# Reading a minibinder interface, mutation by mutation

The target is a bacterial probable Fe(2+)-trafficking protein: MARMVFCQVLKREAPALEEAPYPGELGQRIIDNVSAEGWKQWLERLTTIINENRLSTADPGSLELIEKHMIGFLFDEGDYGGLPSGFVPQGQKK

The starting design is a three-helix minibinder of 65 residues: SIEAKVREAERLFKELVKMKKRKGLMKSRGAQIILYAIKAFLKELRNAKSEAEAQKILNNIKVLT

Structure prediction before any mutation:
């Protein structure tokens, strides 16, 4: 039985995550505002930006950029760490 | 084999956690984002239905380490 949330990534209602995918207040914000599909899209985006921008997960600067990009991608706010959003603004995906 | 890929992924995760603890990075939100993303991929890997699917997931984990 899937609960529905209005997904900030998809800009529509979609099945919610069954549990917070991340701890704390950020995890609660994610489960309340991001669908299971939206979260999956973030995971794909994460690997893409690391590869395309040669980021290192051992580098504090890269980790800060990743954090900022996640906030932008999931909630459509901030500067996305200075990277493109990764999706078409019209009609969400595509 | 899928089982071998799971073992490799688990090893990579353990080594990454050790490294981040030594460097004092575990408090960083970015580091936590990476660790939880790997945990999500590991769950997918354990449920993979083919060796090709498993290899794609393992490659994603390697990107994060």
């Amino acid at each position: 039985m899937a609960r529905m949330v209005f997904c900030q990534v998809l800009k529509r209602e979609a099945p919610a995550l069954e549990e917070a995918p991340y701890p704390g207040e950020l995890g609660q914000r994610i489960i309340d505002n991001v669908s299971a599909e939206g979260w999956k899209q973030w995971l794909e985006r994460l690997t893409t930006i690391i590869n395309e921008n040669r980021l290192s997960t051992a580098d504090p600067g890269s980790l800060e950029l990743i954090e900022k990009h996640m906030i932008g991608f999931l909630f459509d706010e901030g500067d996305y760490g200075g990277l493109p959003s990764g999706f078409v603004p019209q009609g969400q995906k595509k | 084999s899928i089982e071998a890929k799971v073992r490799e992924a688990e090893r990579l995760f353990k080594e990454l956690v050790k490294m981040k603890k030594r460097k004092g990075l575990m408090k960083s939100r970015g580091a936590q984002i990476i660790l939880y993303a790997i945990k999500a991929f590991l769950k997918e890997l354990r449920n993979a239905k083919s060796e090709a699917e498993a290899q794609k997931i393992l490659n994603n984990i390697k990107v994060l380490t």

The site combines a largely hydrophobic helical surface, including target L43, L46, I66 and M70, with loops carrying Y22 and T57. Binder helix 2 lies across it, and helix 3 meets target T47, I50 and N51.

All structures and outcomes here are computed, and none has been measured. Mutations are always in the binder, and each variant is built on the baseline, the best design so far.

## 1. M19F/R29Y

M19 grazes target A58, while R29 forms a salt bridge with target E67. Imagine both turned aromatic. How would affinity compare?

Result: Predicted affinity is lower, so the baseline stays. F19 finds no steady partner. Y29 hydrogen-bonds to the backbone of target P23, which probably cannot repay the lost salt bridge.

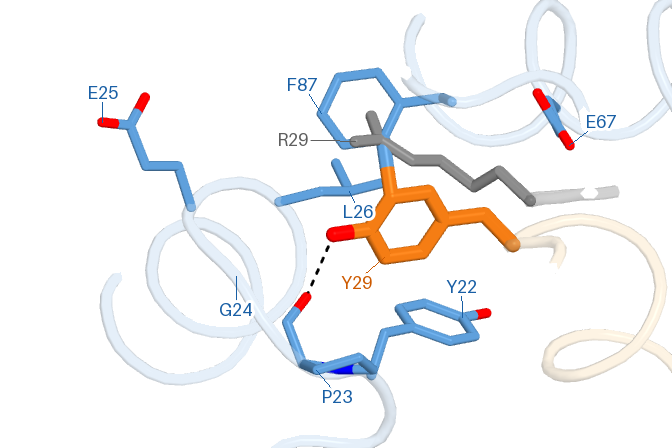
R29Y is shown near target Y22, P23, L26 and E67, with the old side chain gray, the new one orange and target residues blue. Throughout, dashed lines are the polar contacts of just the one model drawn; the text goes by what most predictions agree on, which may be fewer bonds.

## 2. L16Q/G30F/V63G

L16 brushes target T57, G30 skims target L63 and E67, and V63 rests on target T47, I50 and N51. Does this variant show enhanced affinity?

Result: No, predicted affinity is greatly diminished. No reliable bound arrangement emerges, so contacts cannot explain why.

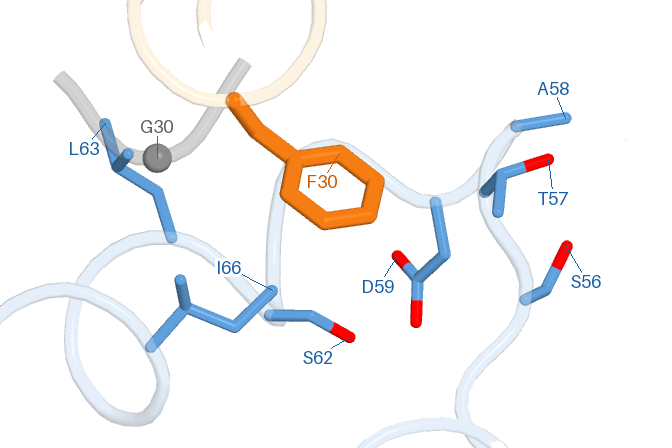
G30F is shown with target T57, L63 and I66.

## 3. A31V/Y36V/F41L

A31 grazes target L63, Y36 lies against target Y22 and P23, and F41 covers target L43 and T47. Does this variant outperform the baseline?

Result: No, it is predicted to underperform. V36 keeps only target Y22, and L41 has no steady contact, suggesting that the smaller side chains lack the rings' reach.

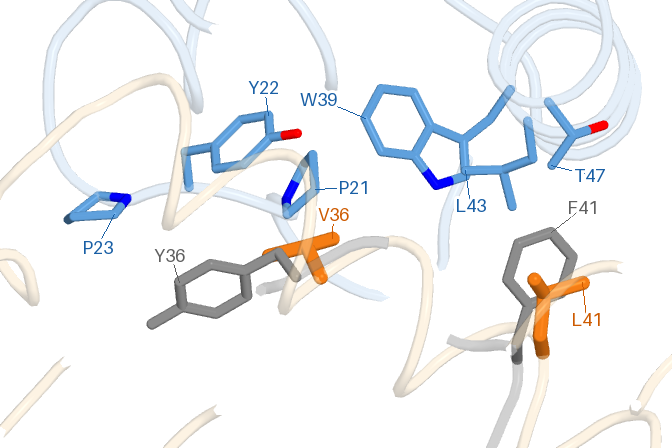
Y36V/F41L is shown with target Y22, P23, L43 and T47.

## 4. L25M/Q32K/N60D

L25, in a loop, skims target A58 and P60. Q32 meets target Y22, and N60 meets target T47. How would affinity compare with all three replaced?

Result: Predicted affinity is higher, and this becomes the baseline. K32 and D60 keep the same partners, while M25 settles against target A58 and P60. Flexible methionine may fit that loop better, though its effect is not isolated.

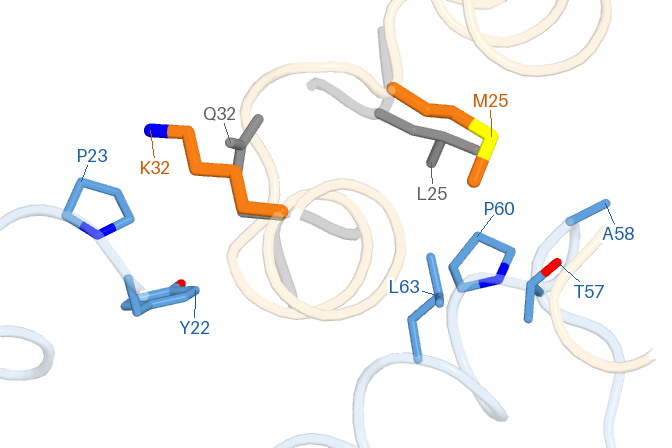
L25M/Q32K is shown with target Y22, A58 and P60.

## 5. R29I/G30K

R29 pairs with target E67, which neighboring G30 only brushes. Do these mutations enhance affinity?

Result: No, modelled affinity falls sharply. K30 takes over the salt bridge and I29 contacts target Y22 and P23, but K32 loses target Y22. Moving the charge may disturb how helix 2 sits.

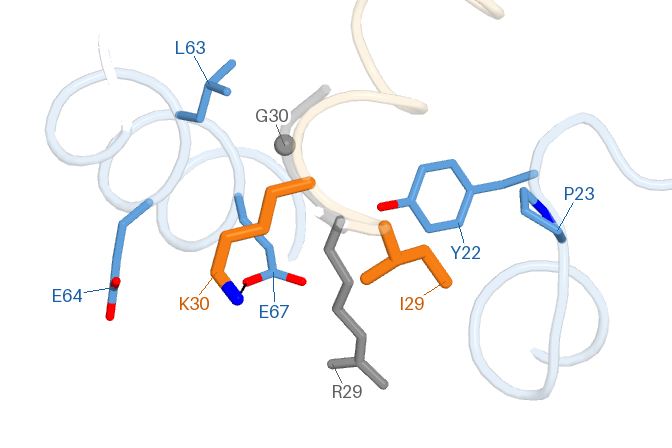
R29I/G30K is shown with target Y22, P23 and E67.

## 6. K32R/F41Y

K32 leans on target Y22, and F41 on target L43 and T47. Does this conservative pair outperform the baseline?

Result: No, predicted binding is weaker. R32 keeps its partner. Y41 hydrogen-bonds to the backbone of target L43 but leaves T47, perhaps a poor trade for nonpolar packing.

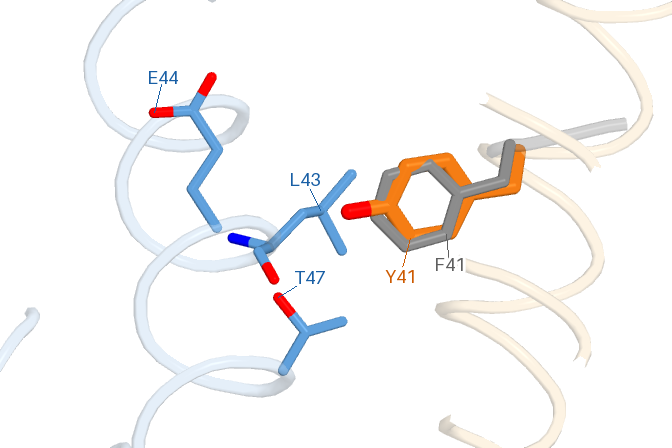
F41Y is shown with target L43, E44 and T47.

## 7. A31F/L64F/T65I

A31 and T65 graze target L63 and T57 respectively, while L64 sits against target L46 and T47. Imagine all three enlarged. Where would affinity go?

Result: It is predicted to drop. F64 reaches target I50, but F41 and D60 lose target T47, and V63 loses target N51. The ring may crowd its neighbors away.

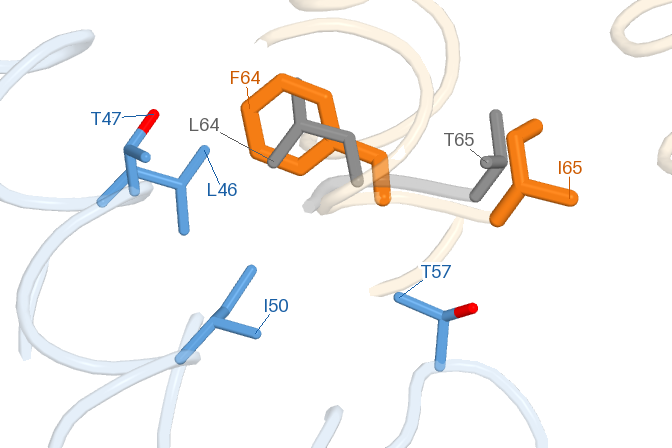
L64F/T65I is shown with target L46, T47, I50 and T57.

## 8. I38F/A40S

In helix 2, I38 has no steady target contact and A40 just reaches target L43. Is affinity enhanced?

Result: Yes, computed affinity rises, and both mutations carry forward. S40 hydrogen-bonds to target W39 and nestles against target L43, so a small polar group seems to suit this spot. F38 still lacks a steady partner, leaving any contribution from it unexplained.

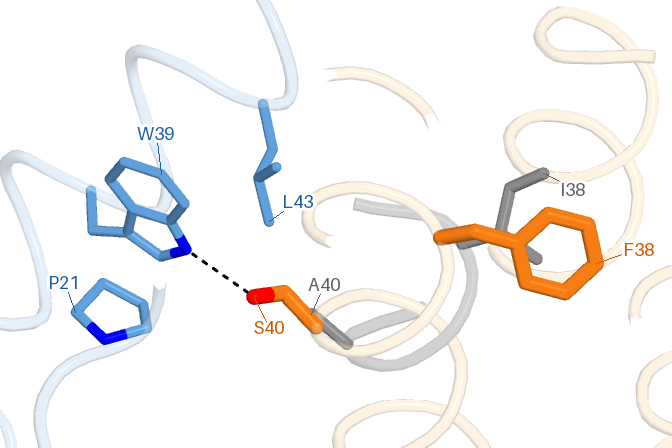
I38F/A40S is shown with target P21, W39 and L43.

## 9. K43R/L64A

K43 brushes target E19. L64 contacts target L46, and its backbone hydrogen-bonds to target T57. Does this variant outperform the baseline?

Result: No, it is predicted to fall far behind. R43 gains a salt bridge with target E19, but A64 loses both of leucine's interactions, which likely matter more.

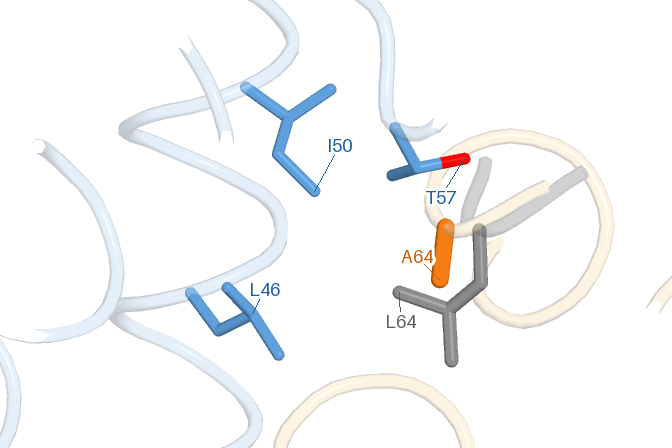
L64A is shown with target L46, I50 and T57.

## 10. A31G/A37S/F41D

A31 skims target L63, A37 skims target L43 and L46, and F41 covers target L43 and T47. How would this more polar version compare?

Result: Expected affinity is much lower. S37 hydrogen-bonds to target W42, but D41 hardly reaches target L43. A carboxylate probably suits this greasy patch poorly, and glycine may loosen the helix.

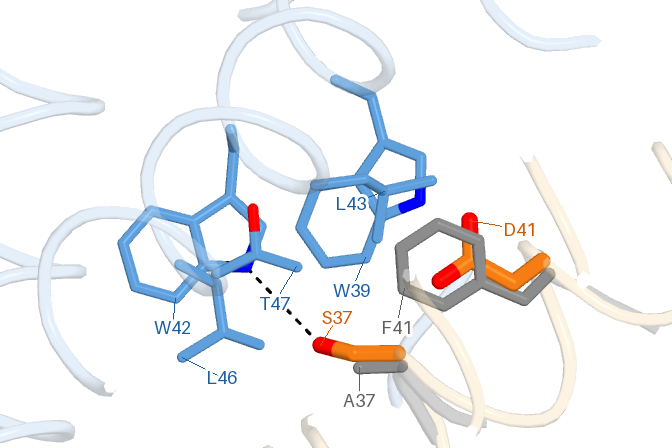
A37S/F41D is shown with target W42, L43 and T47.

## 11. S40L/D60Y/T65H

S40 hydrogen-bonds to target W39, D60 meets target T47, and T65 grazes target T57. Do larger side chains enhance affinity?

Result: No, predicted affinity is greatly diminished. Y60 adds contact with target E44, but L40 cannot make serine's hydrogen bond and F41 loses target T47. Those losses plausibly outweigh the added packing.

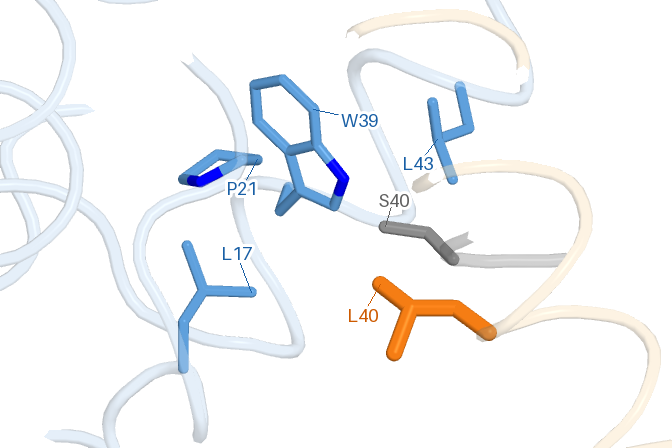
S40L is shown with target P21, W39 and L43.

## 12. A37M/S40T/F41R

A37 lightly touches target L43 and L46, S40 bonds to target W39, and F41 spans target L43 and T47. Does this variant bind better?

Result: No, modelled binding is far weaker. M37 fits against target W39, W42, L43 and L46, and T40 keeps the hydrogen bond. However, R41 and D60 miss target T47, and I34 loses target L46. Crowding and the missing ring may both contribute.

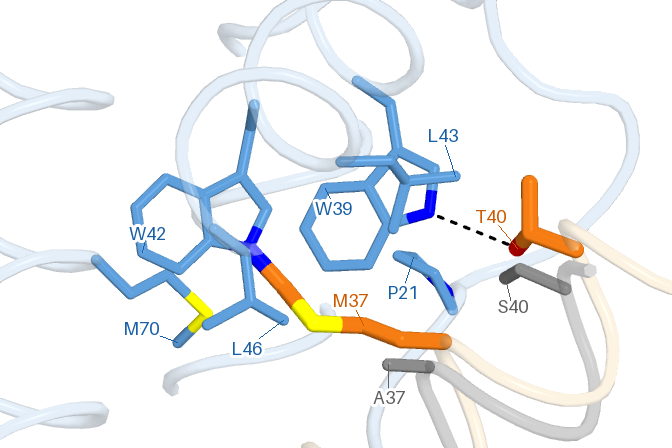
A37M/S40T is shown with target W39, W42, L43 and L46.

## 13. K32Y/S40F/E44Y

K32 rests on target Y22, S40 bonds to target W39, and binder E44 skims target K40 and L43. Imagine rings at all three. How would affinity compare?

Result: Predicted affinity is much lower. Every ring finds packing, with F40 reaching target L17 and P21, but the hydrogen bond disappears and Y36 loses target Y22. The bulk may displace more useful contacts.

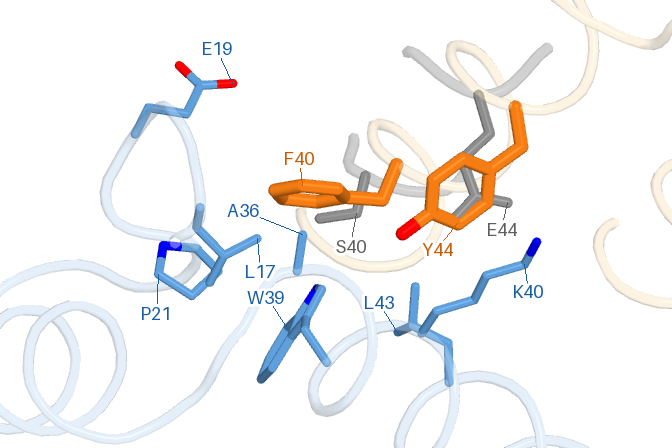
S40F/E44Y is shown with target L17, P21, W39, K40 and L43.

## 14. I33V/I34E

I33 sits against target Y22, E67 and M70, and I34 against target L46 and T57. Does this pair enhance affinity?

Result: No, computed affinity drops steeply. V33 keeps those partners, while E34 hydrogen-bonds to target T57 but leaves L46. Placing a charge in hydrophobic surroundings is the likely cost.

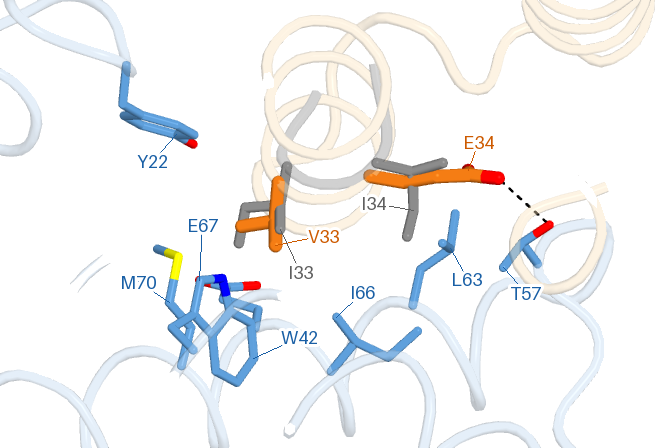
I33V/I34E is shown with target Y22, T57, L63, I66 and M70.

## 15. K20Y/R22K/V63A

In helix 1, K20 and R22 have no steady partners in this baseline. V63 contacts target T47, I50 and N51. Does this variant outperform it?

Result: Yes, it is predicted to, and it becomes the baseline. Y20 lies against target T57 and hydrogen-bonds to its backbone, while M19 gains target A58 and I34 gains target L63. These gains may offset A63 keeping only target T47. K22 remains unengaged.

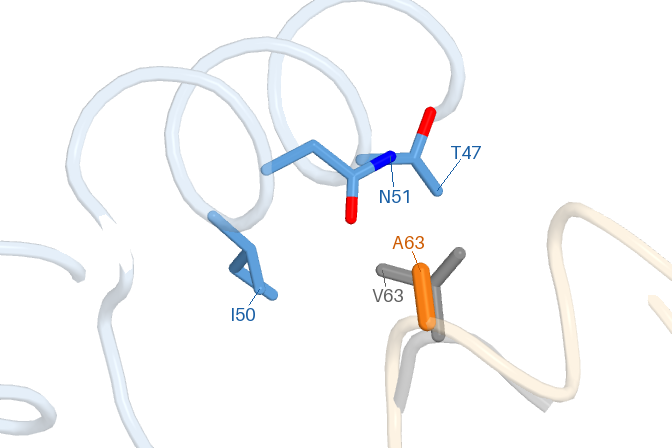
V63A is shown with target T47, I50 and N51.

## 16. G30E/S40D/E44Q

G30 brushes target L63 and E67, S40 bonds to target W39, and binder E44 grazes target K40 and L43. How would affinity compare after these mutations?

Result: Expected affinity is far lower. D40 keeps the hydrogen bond, but E30 lands near target E64 and E67, where like charges probably repel. I34 also loses target L46 and I66.

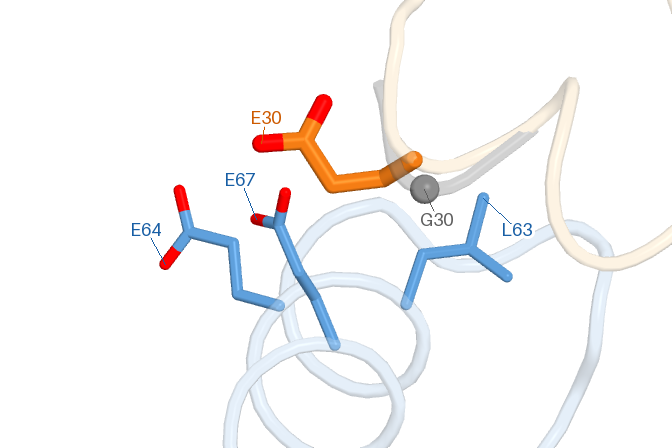
G30E is shown with target L63, E64 and E67.

## 17. L16V/K43H/D60L

L16 skims target T57, K43 now forms a salt bridge with target E19, and D60 meets target T47. Is affinity enhanced?

Result: No, it is greatly diminished in the prediction. L60 keeps target T47, but V16 and H43 have no steady partners. Histidine is shorter than lysine and mostly neutral, so the lost bridge may explain part of the drop.

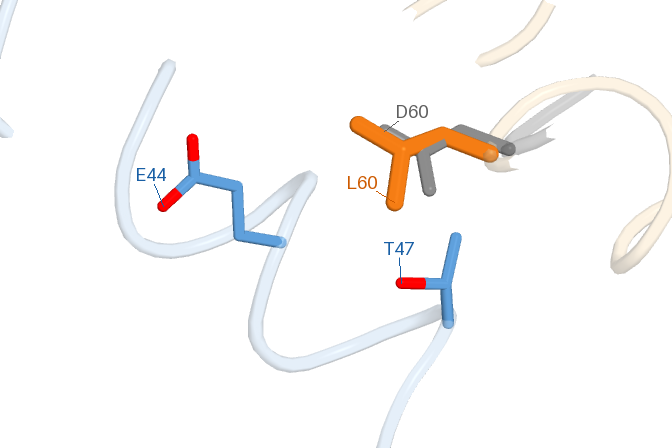
D60L is shown with target E44 and T47.

## 18. R29I/F41Q/L64R

R29 pairs with target E67, F41 covers target L43 and T47, and L64 engages target L46 and T57. Does this variant outperform the baseline?

Result: No, predicted binding is much weaker. R64 hydrogen-bonds to target T47 but gives up the backbone bond to T57. I29 cannot form the salt bridge, and Q41 keeps only target L43. Each loss could contribute.

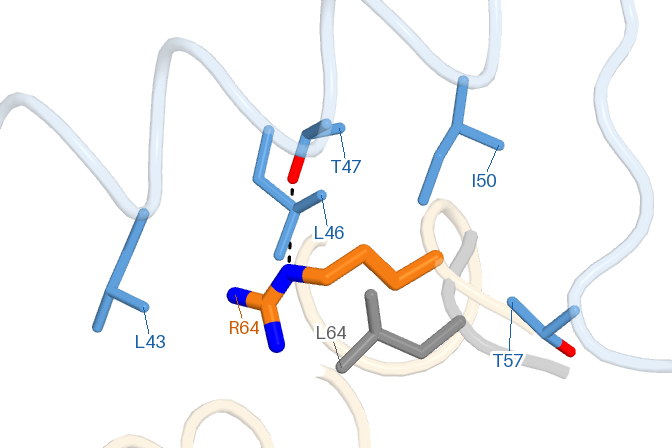
L64R is shown with target L46, T47, I50 and T57.

## What this target wants

The best design is variant 15, predicted to bind far better than the start: SIEAKVREAERLFKELVKMYKKKGMMKSRGAKIILYAFKSFLKELRNAKSEAEAQKILNDIKALT

It combines L25M/Q32K/N60D, I38F/A40S and K20Y/R22K/V63A.

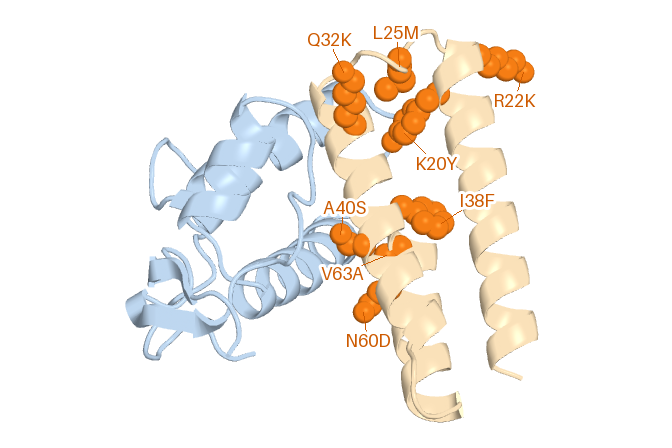
The final complex shows the target in pale blue and the binder in pale orange, with side chains that differ from the start as orange spheres.

Because mutations always arrive in groups, preferences at single positions are inferences. The predictions favor a hydrophobic center: I33 against target Y22 and M70, I34 and L64 against target L46, and F41 across target L43 and T47. Around it, they favor Y36 on target Y22 and P23, M25 on target P60, and Y20 on target T57. Polar groups appear useful where they have partners, with small S40 at target W39 and positive R29 and K43 at target E67 and E19.

The predictions disfavor variants that replace R29, G30, F41 or L64, enlarge S40, put charge at binder position 34 or 41, or bring an acid near target E64 and E67. New contacts seldom appear to compensate for disturbing the established ones.